Antibody Fv variants against a YozE SAM-like domain protein

The target is a YozE SAM-like domain-containing protein from Sphingomonadaceae, and the sequence used may be one domain of it.

Target sequence: MQPENDNGDSFGTWLLSQQDHEGWIGALAKAAKSDRRFPRAGDPDAVRKHLSEAQAEGDMFEAVDDAENLWINR

Starting Fv: VH: QVQLVESGGGVVQPGRSLRLSCAASGFRFSKSSMHWVRQAPGKGLEWVAVITFDGKEKYSVDSVKGRFTISRDNSKNTLFLQMNSLRAEDTAVYYCAKKLFNPELFSTRWVWGQGTTVTVSS VL: QSVLTQPPSVSAAPGQKVTISCSGSSSDLENGYFSWYQQLPGTAPKLLIYDGDKRPSGIPDRFSGSKSGTSTTLGITGLQTGDEADYYCGTSDILSANLVFGGGTKLTVL

In silico complex, binder last:
């Protein structure tokens, strides 16, 4: 996993800026903002590890996959 | 609509086994963690067990550890509770439950079925 | 492990208002989404309030909810004898599968 996208954003930091995104990506971003333990400087695998430790629903993992694709292409 | 339908309850003697089933529909079962909750006569709700959406992690309340096993079959949208070495204090209505999340409204709530009754008596 | 504490019982006369408290013991509940359930004798629990203050369709507006920090309160106005039931609070979190219930409150309408 790359630690930053082409604009120098870590995935965790970039995701927190996506709260207005529609659907599951926006929901994931909002949930992450209210979570003090969210890996704000993390790559997508750090976020997946965090979700796994929290026993998150499978829909959140799909949201990470979709968000990763957007993040890479920025 | 989400539907959860529990079955497999009955009257059994202490030390015997039962297997509860929960048929699920109206949602992506394979993407939802699933729970069993029970309520003994005249008592409050007690969480019993959870299994993650992919089945990799399972947790249960201490009073049932080693006796109850939660499992799931994602190909059949079915949740199970295997209850071994049943005791009188396991007498309860057993509910299958899940978290329902709406990403558009950013809201969450719990839903459960009608329950199935387990009675453990001599 | 998070704990939700409710009074074991409350009572009030028909037509009055009652409140039922539900207090969380852990800061992890600060961001929780609180629900309230009504359980009439011999029935499964029925959702009254979700997300702290929202009513599902079909729940009359004399049922209300509020949240403060890790605590929530159910309010019932215009009490009716048919409101005599057990009431449970519960929480959920958006990210996790954790489920926490209060021990329940028996409402008696005298």
């Amino acid at each position: 996993m790359q630690p930053e996208n082409d604009n120098g954003d870590s995935f965790g930091t970039w995701l927190l800026s996506q709260q207005d995104h529609e659907g599951w990506i926006g929901a994931l971003a909002k949930a992450a903002k209210s979570d003090r333990r969210f890996p704000r400087a993390g790559d997508p695998d750090a976020v997946r590890k965090h979700l796994s430790e929290a026993q998150a629903e499978g829909d959140m993992f799909e949201a990470v996959d979709d968000a990763e694709n957007l993040w890479i292409n920025r | 609509q989400v539907q959860l339908v529990e079955s497999g309850g009955g009257v059994v003697q202490p030390g015997r086994s039962l297997r509860l089933s929960c048929a699920a529909s109206g949602f992506r079962f394979s993407k939802s963690s699933m729970h069993w909750v029970r309520q003994a006569p005249g008592k409050g709700l007690e969480w019993v067990a959870v299994i993650t959406f992919d089945g990799k992690e399972k947790y249960s309340v201490d009073s049932v550890k080693g006796r109850f096993t939660i499992s799931r079959d994602n190909s059949k949208n079915t949740l199970f509770l295997q209850m071994n070495s049943l005791r009188a204090e396991d007498t309860a209505v057993y509910y299958c439950a899940k978290k329902l999340f709406n990403p558009e409204l950013f809201s969450t709530r719990w839903v459960w079925g009608q329950g199935t009754t387990v009675t453990v008596s001599s | 492990q998070s704990v939700l504490t409710q009074p074991p019982s409350v009572s009030a006369a028909p037509g009055q208002k009652v409140t039922i408290s539900c207090s969380g013991s852990s800061s992890d509940l600060e961001n929780g989404y609180f629900s309230w359930y009504q359980q009439l004798p011999g029935t499964a629990p029925k959702l009254l309030i979700y997300d702290g203050d929202k009513r599902p369709s079909g729940i009359p507006d004399r049922f209300s909810g509020s949240k403060s920090g890790t605590s929530t309160t159910l309010g019932i106005t215009g009490l009716q004898t048919g409101d005599e039931a057990d009431y449970y609070c519960g929480t959920s979190d958006i990210l996790s599968a954790n489920l926490v219930f209060g021990g329940g409150t028996k409402l008696t309408v005298l």

The site spans two largely helical stretches of the target, E22 to D35 and L51 to E62. The first offers nonpolar surface at W24, A27 and A31, while the second includes a loop at Q55 to E57 and the acidic D59 and E62.

Antibody residues are marked VH or VL, and unmarked residues belong to the target. Numbering is sequential along each chain. All structures and outcomes here are computed, and none has been confirmed by experiment. Each round mutates the working design, the best so far, and is compared with it.

Round 1. With VH F53L, predicted binding is far weaker. VH F53, in CDR-H2, lies against E57, G58 and F61, whereas the leucine variant cannot be placed reliably on the target. Leucine is still hydrophobic, so the size or flat face of the ring probably matters.

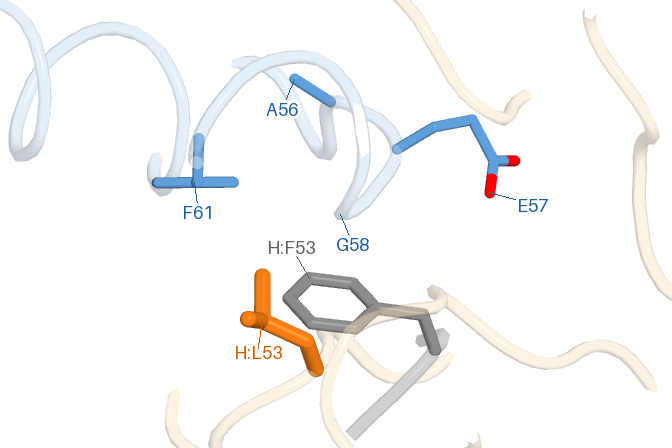
VH F53L, with the old side chain gray, the new one orange, and target residues A56, E57, G58 and F61 blue. In every panel, a dashed line is a polar contact in that particular model; the text counts only contacts that most of the models share.

Round 2. VH S32L and VH P103F together rank far lower. Beforehand, VH S32 in CDR-H1 only grazes E57, and VH P103 in CDR-H3 rests on W24. Afterwards, no dependable binding arrangement emerges. Added bulk or the loss of proline's rigidity could be responsible, but the two mutations cannot be separated here.

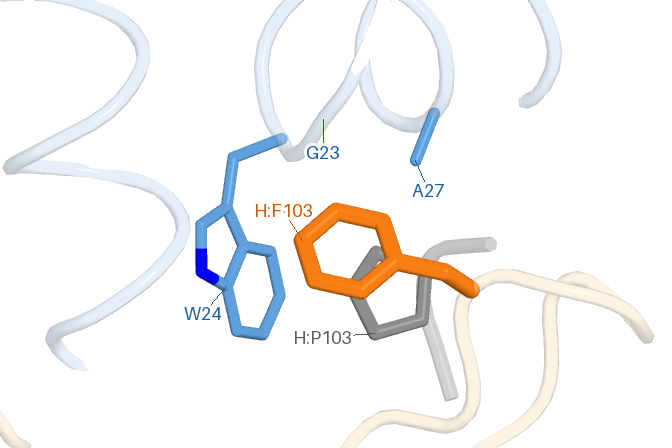
VH P103F beside target G23, W24 and A27.

Round 3. VH F53S is predicted to be strongly deleterious. Serine removes the ring that covers E57, G58 and F61, and the modelled complex becomes uncertain. Neither a small polar residue nor leucine substitutes, which suggests a preference for an aromatic side chain.

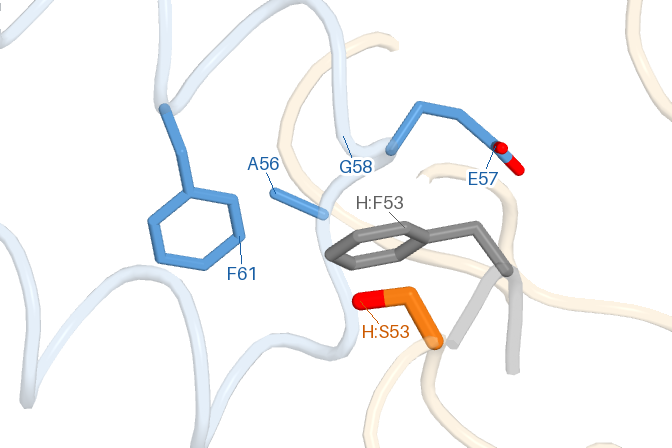
VH F53S beside target A56, E57, G58 and F61.

Round 4. VH L105E is predicted to be neutral and is not kept. Neither residue at this CDR-H3 position touches the target consistently, which may explain why a charge is tolerated. Changes elsewhere appear to balance: for example, VH Y59 gains a hydrogen bond to Q55 while VH T52 loses its packing there.

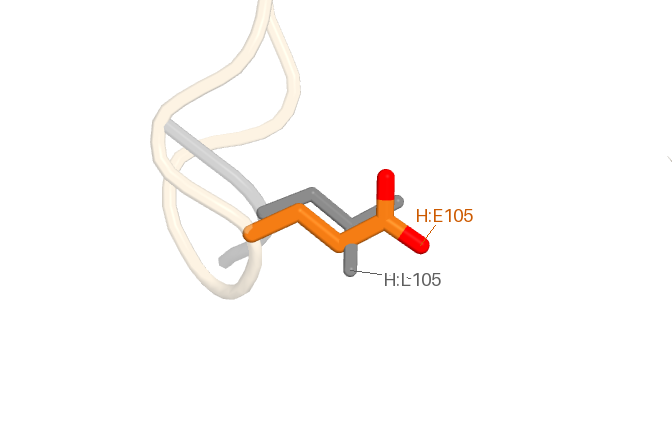
VH L105E, with no target residue near enough to draw.

Round 5. Combining VH R28K with VH P103K makes predicted binding much weaker. VH R28, in CDR-H1, forms salt bridges with D59 and E62, and VH P103 meets W24. The variant's placement is too doubtful to read new contacts. Both rounds that replace this proline fare badly, hinting that it matters, though each includes a second mutation.

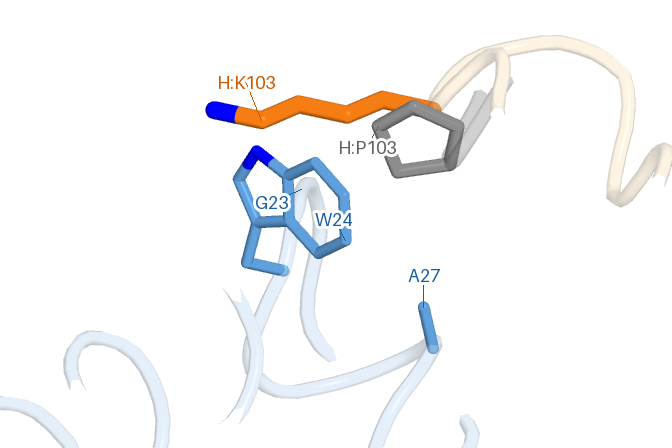
VH P103K, overlaid on the earlier design's pose, near target G23, W24 and A27.

Round 6. VL L95Q ranks far below the working design. The CDR-L3 leucine nestles against A31, D35 and M60, and with glutamine the Fv has no well-defined position. A polar amide probably suits this partly hydrophobic patch poorly.

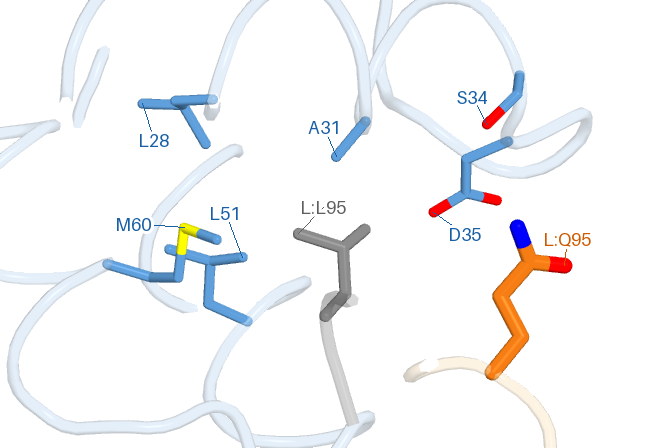
VL L95Q, overlaid on the earlier design's pose, near target L28, A31, D35, L51 and M60.

Round 7. VH R28I with VH K31R leaves predicted binding about unchanged, and neither is kept. Isoleucine gives up the VH R28 salt bridges to D59 and E62. VH R31 retains the backbone hydrogen bond with G58 but pairs with D59, where lysine paired with E62. One well-placed positive charge may be enough here.

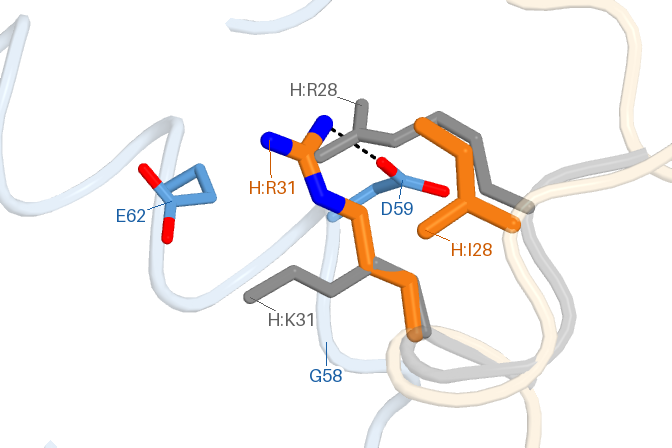
VH K31R and VH R28I near target G58, D59 and E62.

Round 8. VH S33N ranks higher and enters the working design. In CDR-H1, serine hydrogen-bonds to E57 through its backbone. Asparagine preserves that bond, adds another to the backbone of Q55 and packs against E57. Its longer amide side chain seems to reach a loop backbone group that serine leaves unused.

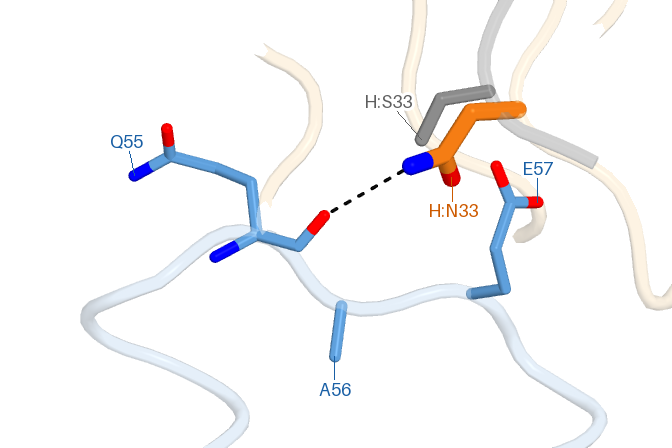
VH S33N beside target Q55, A56 and E57.

Round 9. Predicted binding is weaker with VH K31N plus VH N33M. VH N31 hydrogen-bonds to D59 and E62 but lacks lysine's charge. VH M33 lies against Q55 and E57 but loses the bond to the Q55 backbone. The VH R28 salt bridge to D59 and the VH T52 contact with Q55 also disappear. These losses plausibly outweigh the gains, though neither mutation can be singled out.

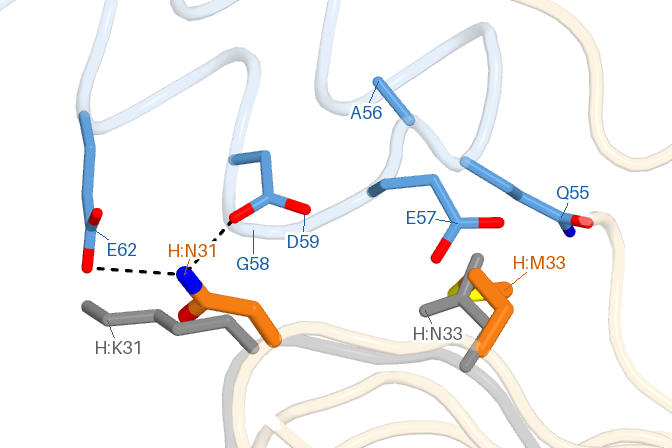
VH K31N and VH N33M along target Q55 to D59 and E62.

Round 10. VH Y59A ranks about level, so tyrosine stays. The CDR-H2 ring leans on Q55, while alanine makes no lasting contact. That packing apparently contributes little.

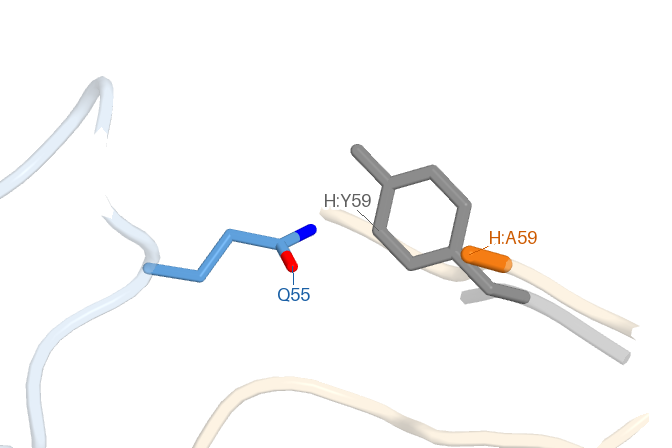
VH Y59A beside target Q55.

Round 11. VH E57Q is predicted to be beneficial and is carried forward. The CDR-H2 glutamate hydrogen-bonds to Q55. Glutamine does too, and also bonds to the side chain and backbone of S52. The likely advantage is that an amide can donate hydrogen bonds as well as accept them. Shedding a negative charge near an acidic target may also help.

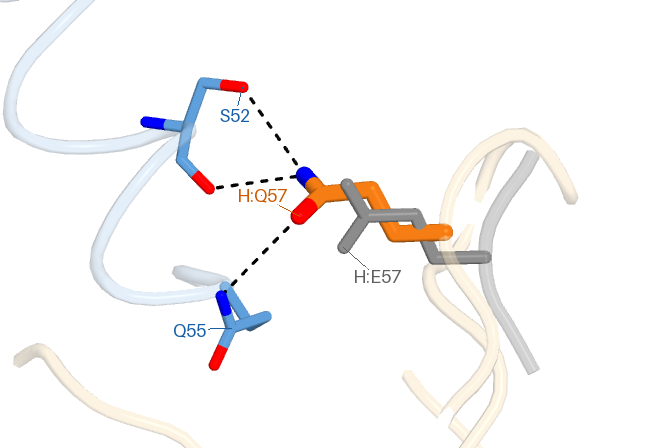
VH E57Q beside target S52 and Q55.

Round 12. VL N31Y makes little difference to predicted binding and is not adopted. In CDR-L1, a hydrogen bond to the S34 backbone gives way to packing against S34, and VL D28 gains a salt bridge with R36. The exchange appears roughly even.

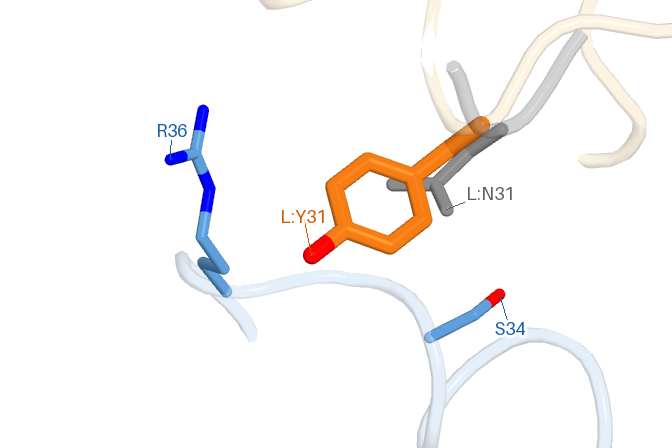
VL N31Y near target S34 and R36.

Round 13. VH S32L, now on its own, ranks lower. Leucine packs against E57, which serine hardly reaches, so the contacts do not explain the loss. The extra bulk might disturb CDR-H1 between VH K31 and VH N33, both of which hydrogen-bond to the target.

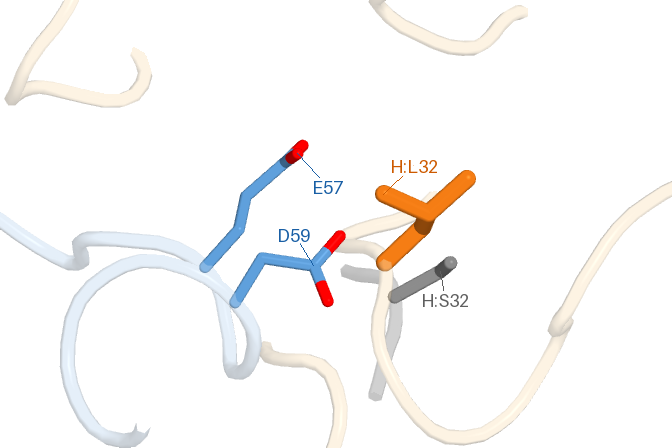
VH S32L near target E57 and D59.

Round 14. With VH Y59L and VH F101I, predicted binding is stronger, and both join the working design. VH L59 touches Q55 as tyrosine did. In CDR-H3, VH F101 contacts W24 and A27, whereas VH I101 contacts W24 and E57. The branched side chain may fit better between the site's two stretches, though this round alone cannot assign the credit.

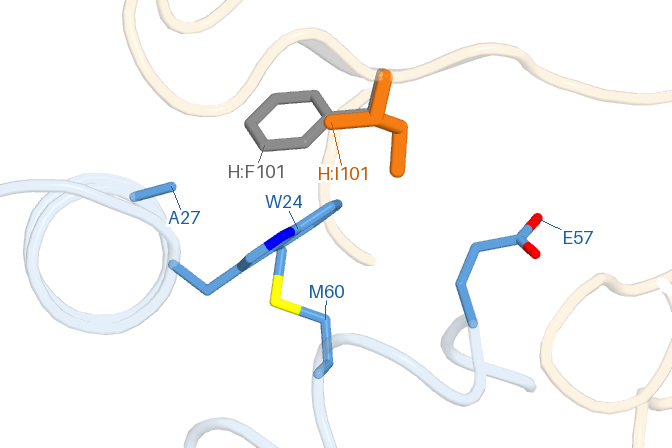
VH F101I among target W24, A27, E57 and M60.

Round 15. The reversion VH L59Y is predicted to be neutral, and leucine remains. Both residues rest against Q55. Since restoring tyrosine leaves the previous gain intact, that gain most likely comes from VH F101I.

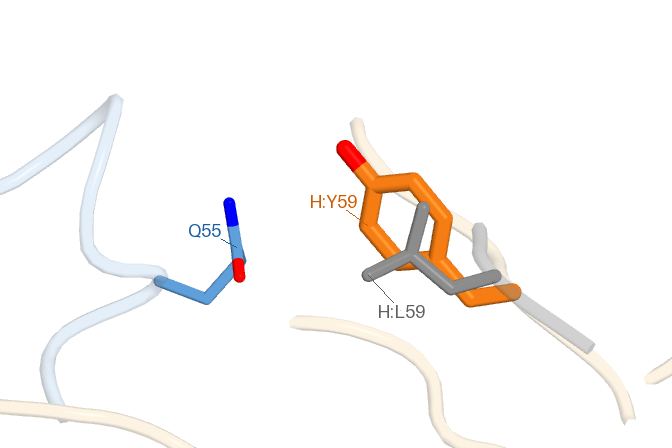
VH L59Y beside target Q55.

Round 16. VH K99E together with VL L95N is predicted to be highly deleterious. VH K99, in CDR-H3, lies against E57, and glutamate puts a like charge next to that acid. VL N95 trades leucine's packing on A31 and D35 for a hydrogen bond to the A31 backbone. VL I94 also loses contact with A31, and VL A97 loses its backbone bond with A54. Repulsion and lost packing could both contribute.

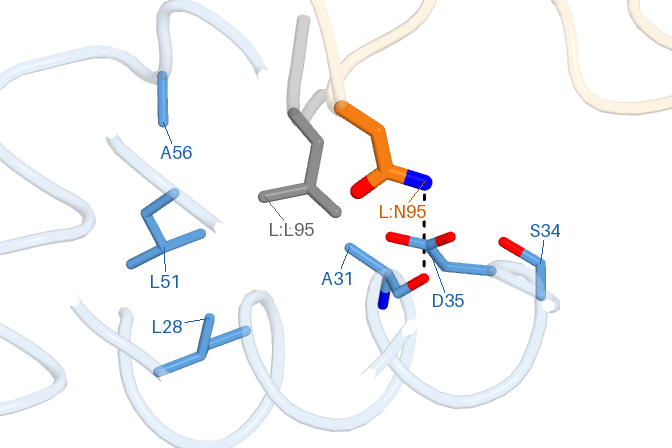
VL L95N near target L28, A31, S34, D35, L51 and A56.

Round 17. VL F34W ranks about the same and is not retained. Neither aromatic residue at this CDR-L1 position makes steady contact with the target, which fits the lack of effect.

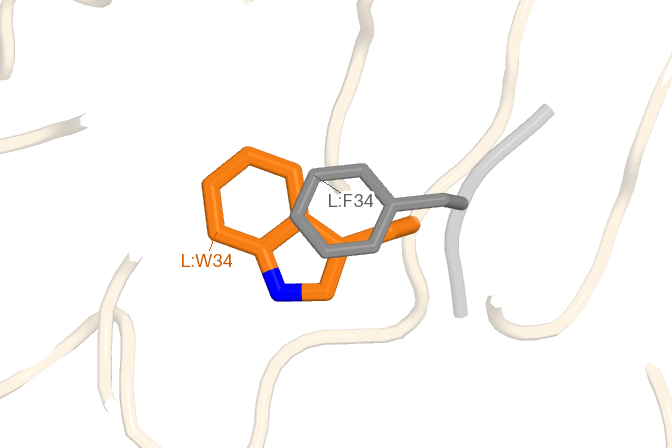
VL F34W, with no target residue close enough to show.

Round 18. Predicted binding is essentially unchanged by VL N31Q, so asparagine stays. Both amides hydrogen-bond to the S34 backbone, suggesting that the extra length is accommodated without benefit.

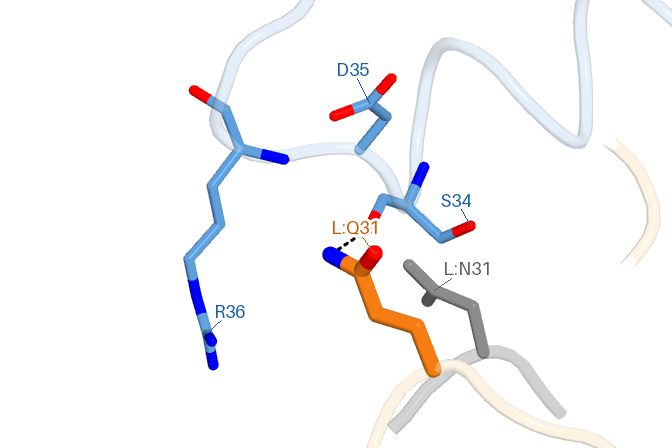
VL N31Q near target S34, D35 and R36.

The best design overall is that of round 14, carrying VH S33N, VH E57Q, VH Y59L and VH F101I. It ranks far higher than the start, and its interface is predicted with confidence.

Final Fv: VH: QVQLVESGGGVVQPGRSLRLSCAASGFRFSKSNMHWVRQAPGKGLEWVAVITFDGKQKLSVDSVKGRFTISRDNSKNTLFLQMNSLRAEDTAVYYCAKKLINPELFSTRWVWGQGTTVTVSS VL: QSVLTQPPSVSAAPGQKVTISCSGSSSDLENGYFSWYQQLPGTAPKLLIYDGDKRPSGIPDRFSGSKSGTSTTLGITGLQTGDEADYYCGTSDILSANLVFGGGTKLTVL

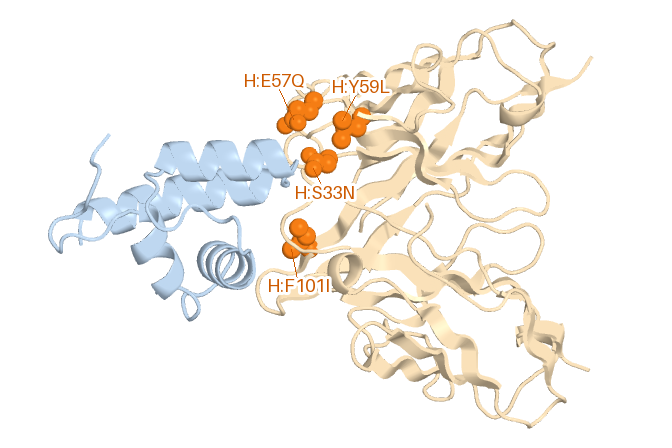
The final complex, with the target pale blue, the Fv pale orange and side chains that differ from the start as orange spheres.

Against this target, the predictions favor amides at VH 33 and VH 57 that hydrogen-bond to S52 and Q55, including their backbones. They also favor well-fitted nonpolar side chains: an aromatic ring at VH 53 against G58 and F61, isoleucine at VH 101 between W24 and E57, and leucine at VL 95 against A31. Paired mutations give more tentative support for proline at VH 103, lysine at VH 99 and a positive charge in CDR-H1 facing D59 and E62. VH 59, VH 105, VL 31 and VL 34 tolerate the substitutions tried. The predictions argue against removing the VH 53 ring, making VL 95 polar, adding bulk at VH 32 and, probably, placing a negative charge beside target E57.